Antibody variants against Immunity protein 53

The target is Immunity protein 53 from Streptosporangiaceae, possibly one domain of it: MLQDRRRDAIRMLDESDRPHLYWHGVDDDGHVWLFETVIDDGGEYWPVRHAELGSDGLARRYSWSHLEDEHGFLAEGPIYPDDFGLNSLTAEEFGTLWDALSQ

The starting antibody Fv, numbered sequentially along each chain, is: VH: QVQLQESGPGLVKPSETLSLTCAVSGHSISGGYFWGWIRQPPGRGLEWIGSIYRGGRTSTNPSLKSRATISVDTSKNQFSLKLNSVTAADTAVYYCARRKFPKPRLAYWGQGTLVTVSS VL: DIQLTQSPSFLSASVGDRVTIICRASQGGLSTVAWYQQKPGKAPKLLIYASSRLQSGVPSRFSGSGSGTEFTLTISSLQPEDFATYYCQQSSKRLYTFGQGTKVEIK

Backbone model:
Amino acid sequence: MLQDRRRDAIRMLDESDRPHLYWHGVDDDGHVWLFETVIDDGGEYWPVRHAELGSDGLARRYSWSHLEDEHGFLAEGPIYPDDFGLNSLTAEEFGTLWDALSQ
Amino acid sequence: QVQLQESGPGLVKPSETLSLTCAVSGHSISGGYFWGWIRQPPGRGLEWIGSIYRGGRTSTNPSLKSRATISVDTSKNQFSLKLNSVTAADTAVYYCARRKFPKPRLAYWGQGTLVTVSS
Amino acid sequence: DIQLTQSPSFLSASVGDRVTIICRASQGGLSTVAWYQQKPGKAPKLLIYASSRLQSGVPSRFSGSGSGTEFTLTISSLQPEDFATYYCQQSSKRLYTFGQGTKVEIK
């Protein structure tokens, strides 16, 4: 039930008319990170989708329709792209990478 | 496994600078995204002091921003807190902590070190 | 800017009781909370993250719930080792905020 409320809130944000911004980066462990974010009323970037490709070669994708699995879950708070050294993507670039990580 | 250990003087005189170091083992400090300081006055609650992120950006509790400096020494795999112009109100147990990007939760804490501000 | 207020600040309960601790945020939103347990002389230990998820190694008698402005930590059957102070925590705008704590004493 609590996951249903978080799911609904993220879905509402994702489906709103607010701007979507897209980010990618590689951490020091070699994990690739992709984020689709929506800007909330307070100007913070909230993940509505994220994907990660671990050094083990396993891709993991999360969204409001797939909040969690045995490997992880959709990022639980706002992200700060410049604090993490993330680079912006276009929506098309994100979509291409996202679809490539479908499994 | 990441381990964190605070060190520094246990006694600091009023008006002086409190200096603490957190030694990081089991992980390169340059590889982590978030390294933070939290304090707890005796018998009271937890107060976040500030954090340093990958690339050297800091975020500091607004109530402490004018006095607190957080820095990293990658050659020693350590990060540090300096708190200027201390008073008795700065007496607390000081913890260092780490989180893994992008998660906001603080899963890794040092043991804590008591710093007393007294004449 | 976000303040977290816990209720109660103190409680005394018997082994086997159901204990509920409430954390209220001064502002609502999409943020989740984390819950920490702190025993005397020890660093806080993460119990619950993302409002409702159990940290690895934490007994299943602990559970979390809530969204928006109100969050709850529940201990379904209090055990003697659960004597501790409990803190909720939230982050927003690169700031970390802790609740004032709830001290749980076992009779």

All structures and shifts in binding here are computational predictions, not measurements.

1. How does the starting design, the first parent, fare with lysine in place of heavy-chain Tyr53, leucine in place of heavy-chain Arg57 and glycine in place of light-chain Arg94? Computed binding goes down sharply. In the parent, the tyrosine rests against target Asp83 and Phe84, both arginines form salt bridges with Asp83, and the light-chain one also pairs with target Asp82. The variant cannot be placed reliably, but removing positive charge beside these acids is a plausible cost.

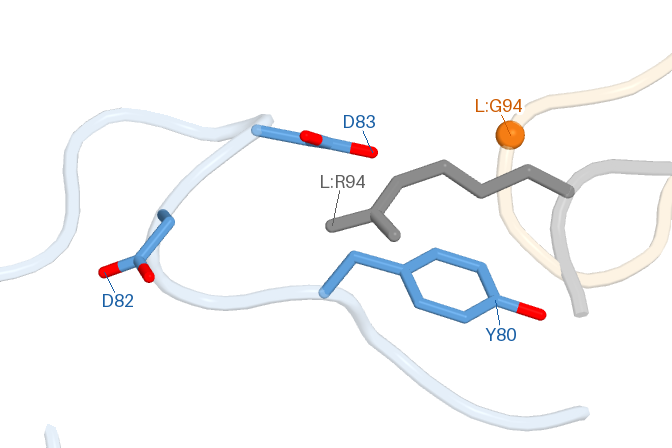
Glycine in place of light-chain Arg94 near target Tyr80, Asp82 and Asp83, with the old residue gray, the new orange and the target blue. Dashes in these pictures mark polar contacts in a single prediction; the text counts only contacts that most of the models share.

2. What follows from leucine in place of heavy-chain Phe101, proline in place of heavy-chain Arg105, serine in place of light-chain Thr32 and glycine in place of light-chain Ser92? The variant comes out far behind in the prediction, with no dependable binding orientation. The parent's phenylalanine lies among target Trp33, Phe35, Phe84 and Leu86, a hydrophobic patch that leucine may fill less well. The other replaced residues make polar contacts with target Glu76 and Glu44, so the blame cannot be assigned.

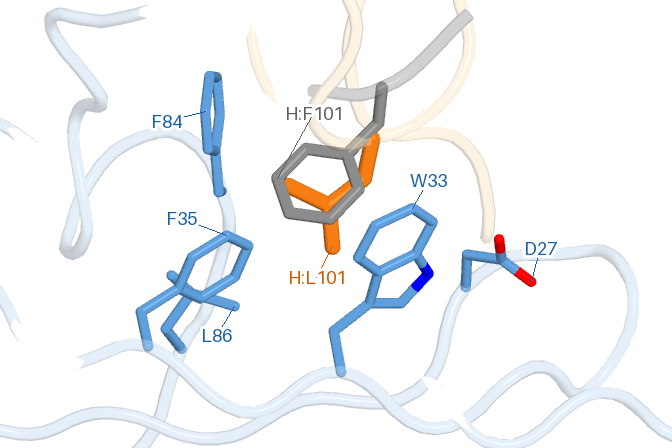
Leucine in place of heavy-chain Phe101, with target Asp27, Trp33, Phe35, Phe84 and Leu86.

3. What about lysine in place of heavy-chain Arg54, leucine in place of heavy-chain Phe101, aspartate in place of light-chain Ser92 and arginine in place of light-chain Lys93? This set is expected to hurt badly, and its geometry is uncertain. The aromatic ring is again missing, and an acid replaces a serine that hydrogen-bonds to target Glu44. The other changes keep their charge but could disturb contacts with target Asp28, Glu44 and Tyr80.

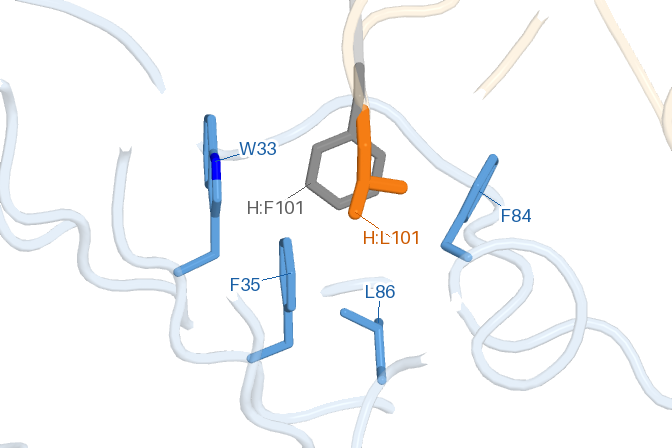
Leucine in place of heavy-chain Phe101 among target Trp33, Phe35, Phe84 and Leu86.

4. What does histidine in place of heavy-chain Ser59 do? The modelled interface improves, and this variant becomes the parent. Serine has no lasting contact, whereas histidine lies against target Asp83 and hydrogen-bonds to it, probably thanks to its longer reach. Elsewhere, heavy-chain His27, Arg98 and Lys100 pick up contacts with target Asp28, while light-chain Thr32 loses its bond to the backbone of target Glu76.

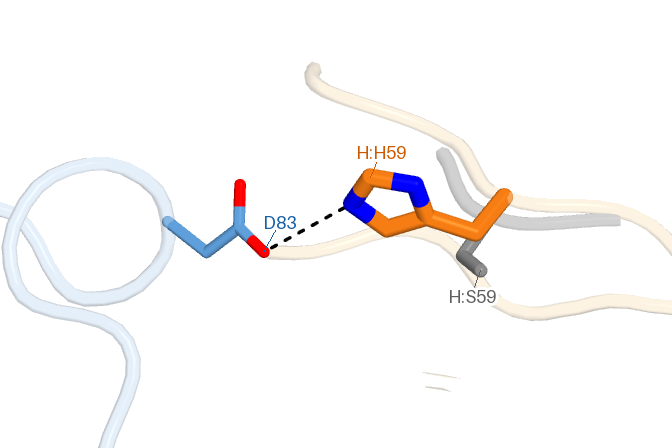
Histidine in place of heavy-chain Ser59 beside target Asp83.

5. What happens with tyrosine in place of heavy-chain Phe34, arginine in place of heavy-chain Lys103 and arginine in place of light-chain Ser31? Computed binding goes up, and all three are carried forward. The old residues make little or no contact. Now the tyrosine hydrogen-bonds to target Asp83, heavy-chain Arg103 bonds to the backbone of target Phe73 and pairs with target Glu76, and light-chain Arg31 pairs with target Glu44 while leaning on target Trp46. Offering donors and positive charge to these acids probably explains the joint gain.

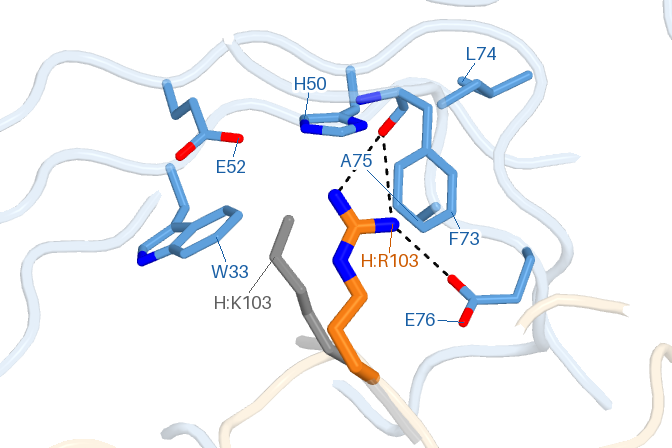
Arginine in place of heavy-chain Lys103 near target Trp33, Phe73 and Glu76.

6. How does serine in place of heavy-chain Gly31 compare? It comes out about level in the prediction, so the parent stays. Glycine only grazes target Asp28, while serine hydrogen-bonds to both its side chain and its backbone. The added contacts do not explain the tie, though such bonds may merely replace those made with water.

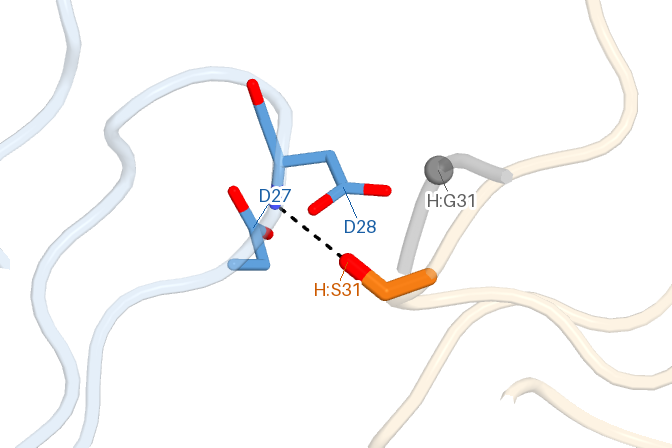
Serine in place of heavy-chain Gly31 beside target Asp27 and Asp28.

7. What if the heavy chain takes serine in place of Gly31, histidine in place of Arg54 and arginine in place of Lys100? Computed binding hardly moves, and none is kept. Serine again bonds to target Asp28, and the new arginine reaches target Asp27 and His31, where lysine has no regular partner. Histidine trades a bond to the backbone of target Val26 for contact with target Phe84. Gains and losses may cancel.

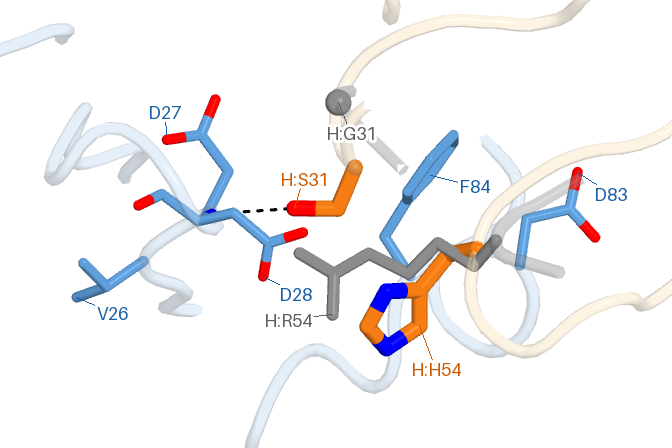
Histidine in place of heavy-chain Arg54 and serine in place of heavy-chain Gly31, with target Val26, Asp28 and Phe84.

8. What comes of serine in place of heavy-chain Arg57, serine in place of light-chain Arg31 and histidine in place of light-chain Arg53? The modelled interface deteriorates. The heavy-chain serine lets go of target Asp82 and Asp83, and the light-chain serine loses the salt bridge to target Glu44. Histidine stays against target Phe73 but offers target Glu68 a hydrogen bond instead of a salt bridge. Weaker charge pairing is the likely common cause.

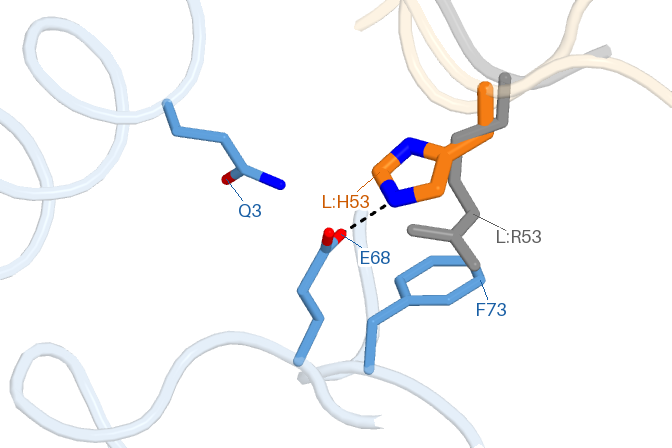
Histidine in place of light-chain Arg53 near target Gln3, Glu68 and Phe73.

9. How does a heavy chain fare with asparagine in place of Tyr33, leucine in place of Tyr34, leucine in place of Pro102 and valine in place of Pro104? It falls far behind in the prediction. Heavy-chain Leu102 touches more of the hydrophobic patch, Val104 adds a backbone bond to target Glu76, and heavy-chain position 33 stays marginal. However, the bond from heavy-chain Tyr34 to target Asp83 disappears, and heavy-chain Phe101 and Arg103 lose contacts. The rigid prolines may hold their loop in a useful shape.

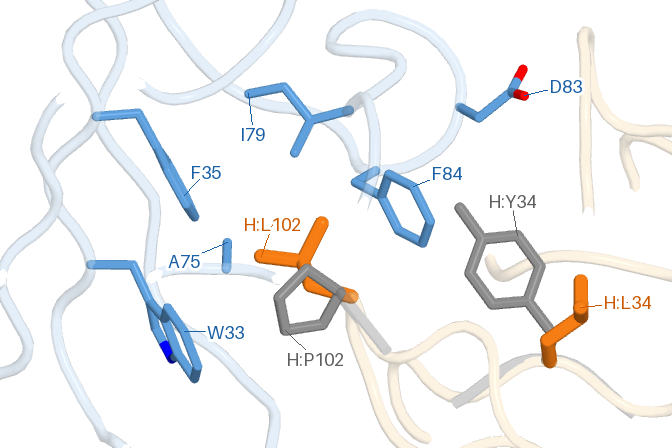
Leucines in place of heavy-chain Pro102 and Tyr34, with target Trp33, Phe35, Ile79, Asp83 and Phe84.

10. What is the effect of glutamate in place of heavy-chain Arg54, tryptophan in place of light-chain Thr32 and histidine in place of light-chain Tyr49? Computed binding drops steeply, and no trustworthy arrangement emerges. The parent's residues meet target Val26, Glu76 and Phe73, respectively. Glutamate may be repelled by nearby acids, tryptophan may be too bulky, and histidine may cover the target's ring less well.

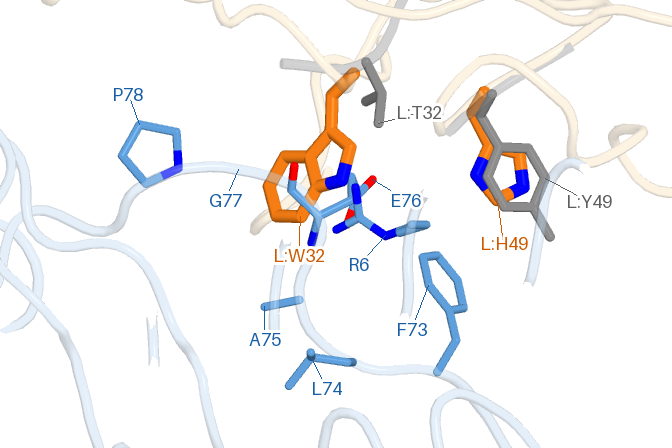
Tryptophan in place of light-chain Thr32 and histidine in place of light-chain Tyr49, overlaid on the parent's pose near target Arg6, Phe73 and Glu76.

11. What does glycine in place of light-chain Arg31 do alone? It is expected to hurt. The salt bridge to target Glu44 vanishes and contact with target Trp46 dwindles, although light-chain Thr32 regains its bond to the backbone of target Glu76. This isolated change suggests that arginine's charge and reach are useful in this parent.

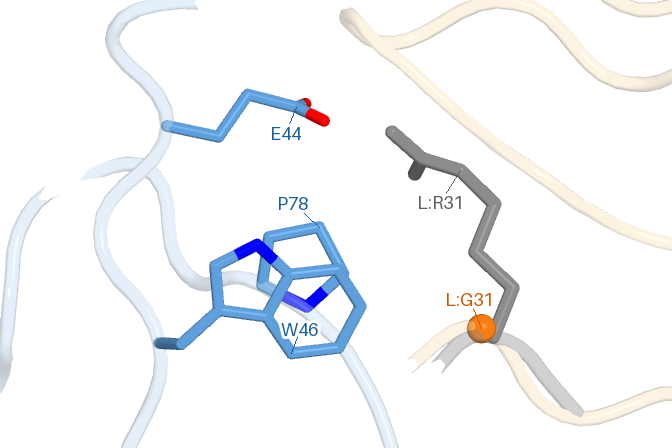
Glycine in place of light-chain Arg31 near target Glu44, Trp46 and Pro78.

12. What results from methionine in place of heavy-chain Tyr33, arginine in place of heavy-chain Lys100, glycine in place of light-chain Arg31 and glutamate in place of light-chain Ser92? The variant comes out ahead in the prediction and becomes the parent. Three largely idle positions engage: flexible methionine fits against target Asp27, Asp28 and Phe84, arginine pairs with target Asp29, and glutamate lies along target Trp46 and Pro78. Heavy-chain Tyr34 loses hold of target Asp83. Since the glycine alone is unfavorable, the other three together probably outweigh it.

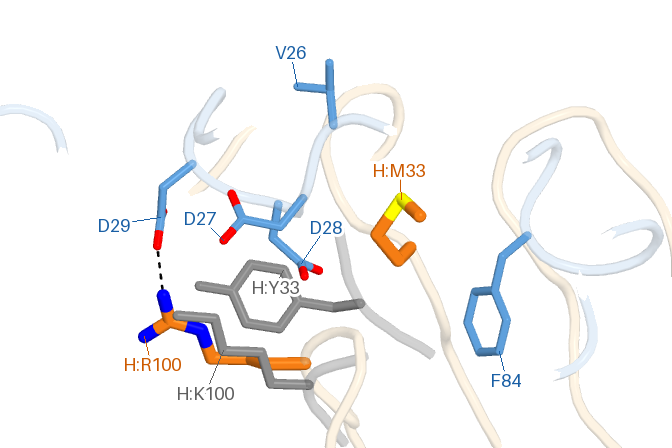
Methionine in place of heavy-chain Tyr33 and arginine in place of heavy-chain Lys100, with target Asp27, Asp28, Asp29 and Phe84.

13. What about isoleucine in place of heavy-chain Arg100, glutamate in place of heavy-chain Pro102 and glutamate in place of light-chain Ser91? The modelled interface deteriorates severely. Isoleucine forfeits the contacts with target Asp28 and Asp29, the heavy-chain glutamate loses target Phe35, and heavy-chain Arg103 no longer pairs with target Glu76. Lost salt bridges and a charge beside the hydrophobic patch probably outweigh the light-chain glutamate's new bond to target Tyr80.

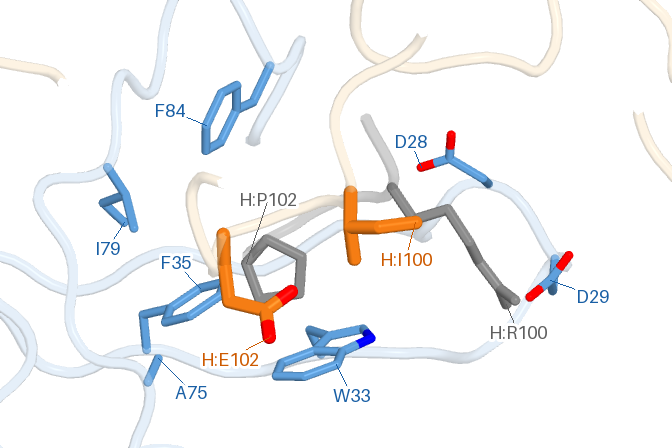
Glutamate in place of heavy-chain Pro102 and isoleucine in place of heavy-chain Arg100, with target Asp28, Asp29, Trp33 and Phe35.

14. How does the design respond to tyrosine in place of heavy-chain Met33, arginine in place of heavy-chain His59, histidine in place of heavy-chain Arg103 and serine in place of light-chain Glu92? Computed binding goes far down. Tyrosine and serine give up nearly all the packing at their positions, and histidine reduces the salt bridge with target Glu76 to a hydrogen bond. The new arginine does pair with target Asp83, apparently without making up for these losses and others at target Asp28.

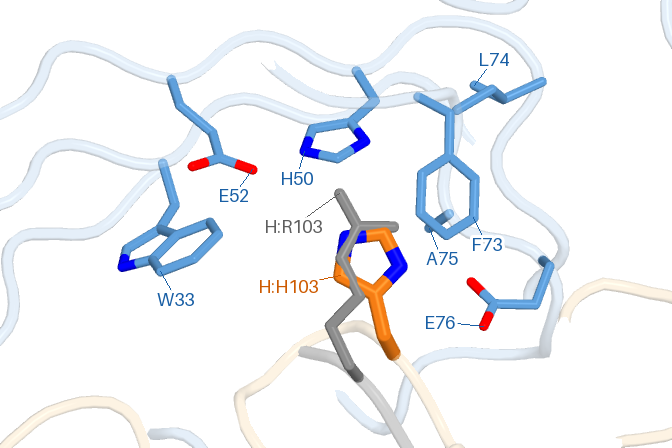
Histidine in place of heavy-chain Arg103 near target Trp33, Phe73 and Glu76.

15. What if the heavy chain has valine in place of Tyr53, histidine in place of Arg100 and valine in place of Pro102? Together they are expected to hurt greatly. Both valines keep their predecessors' partners, so their contacts explain little. Histidine leaves target Asp28 and Asp29 for target Trp33, and heavy-chain His27 also loses target Asp28. A shorter, mostly neutral side chain probably suits this acidic loop less well than arginine.

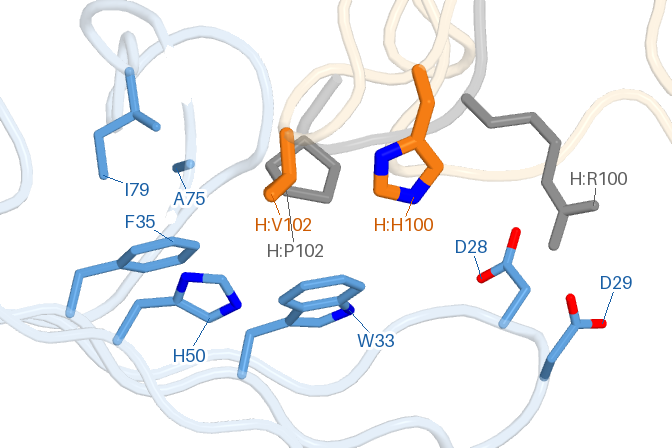
Valine in place of heavy-chain Pro102 and histidine in place of heavy-chain Arg100, with target Asp28, Asp29, Trp33 and Phe35.

16. What happens with phenylalanine in place of heavy-chain Gly32, arginine in place of heavy-chain Met33 and phenylalanine in place of light-chain Tyr49? The prediction puts this variant far behind. Arginine gains a salt bridge with target Asp28 but lacks methionine's contacts with target Asp27 and Phe84, suggesting that charge cannot substitute for fit here. The phenylalanines behave like the old residues, the heavy-chain one brushing target Asp28 and the light-chain one resting on target Phe73.

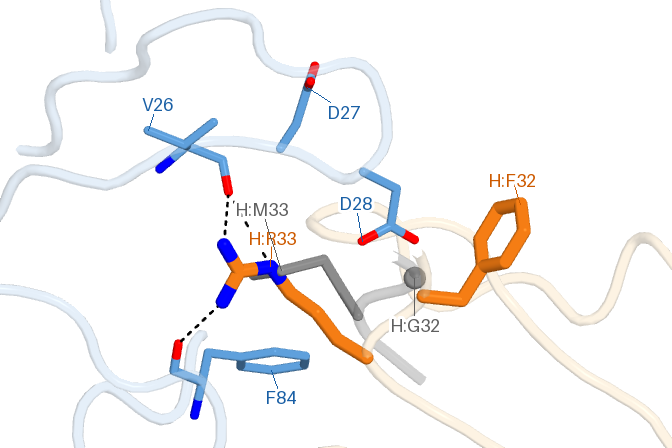
Arginine in place of heavy-chain Met33 and phenylalanine in place of heavy-chain Gly32, with target Asp27, Asp28 and Phe84.

17. What follows from asparagine in place of heavy-chain Met33, tryptophan in place of heavy-chain Pro104 and glycine in place of light-chain Arg53? The modelled interface becomes much poorer. Asparagine keeps only target Phe84 among methionine's partners, and glycine abandons target Glu68 and Phe73. Tryptophan makes new contacts with target Gly77, Pro78 and Tyr80, but these seem too little to offset the losses, which may include proline's stiffness.

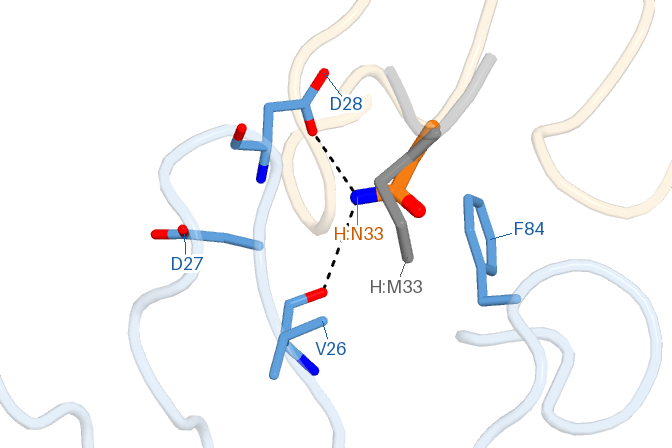
Asparagine in place of heavy-chain Met33 near target Val26, Asp27, Asp28 and Phe84.

18. What comes of tyrosine in place of heavy-chain Arg100, tryptophan in place of heavy-chain Arg103, tyrosine in place of light-chain Leu30 and isoleucine in place of light-chain Gly31? Computed binding falls heavily, and the antibody's position is unresolved. The parent's arginines pair with target Asp29 and Glu76, which neutral rings cannot do. Its leucine nestles against target Ala9, Ile10 and Trp46, where the bulkier light-chain residues might cause crowding.

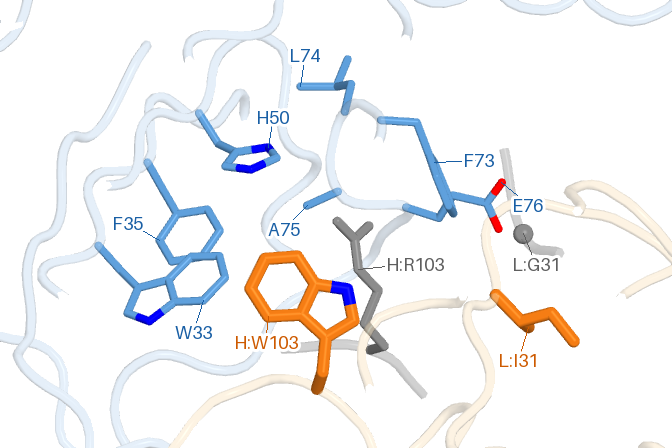
Tryptophan in place of heavy-chain Arg103 and isoleucine in place of light-chain Gly31, with target Trp33, Phe73 and Glu76.

The best design overall is variant 12, far ahead of the start in predicted binding. It carries heavy-chain Met33, Tyr34, His59, Arg100 and Arg103 with light-chain Gly31 and Glu92: VH: QVQLQESGPGLVKPSETLSLTCAVSGHSISGGMYWGWIRQPPGRGLEWIGSIYRGGRTHTNPSLKSRATISVDTSKNQFSLKLNSVTAADTAVYYCARRRFPRPRLAYWGQGTLVTVSS VL: DIQLTQSPSFLSASVGDRVTIICRASQGGLGTVAWYQQKPGKAPKLLIYASSRLQSGVPSRFSGSGSGTEFTLTISSLQPEDFATYYCQQSEKRLYTFGQGTKVEIK

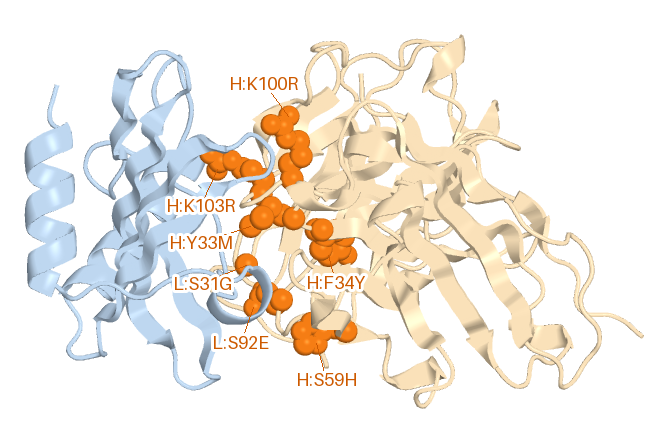
The whole final complex, with the target pale blue, the antibody pale orange and side chains that differ from the start as orange spheres.

The predictions favor a hydrophobic center surrounded by positive charges and hydrogen-bond donors. At the center, aromatic heavy-chain Phe101 and rigid Pro102 cover target Trp33 and Phe35, while heavy-chain Met33, Tyr53 and Phe101 meet target Phe84. Light-chain Leu30 and Tyr49 add nonpolar contact with target Trp46 and Phe73, respectively.

Around this center, the predictions favor long basic side chains: heavy-chain Arg98 and Arg100 at target Asp28 and Asp29, heavy-chain Arg57 and light-chain Arg94 at target Asp82 and Asp83, heavy-chain Arg103 at target Glu76, and light-chain Arg53 at target Glu68. Single changes support histidine at heavy-chain position 59 and arginine at light-chain position 31, although the best design does without the latter. The other preferences are inferred from contacts and grouped changes.

The predictions disfavor variants that strip arginines from the target's acids, shrink heavy-chain Phe101, replace the prolines in its loop or give up heavy-chain Met33. Extra contacts alone do not ensure better computed binding, especially when existing ones are lost in exchange.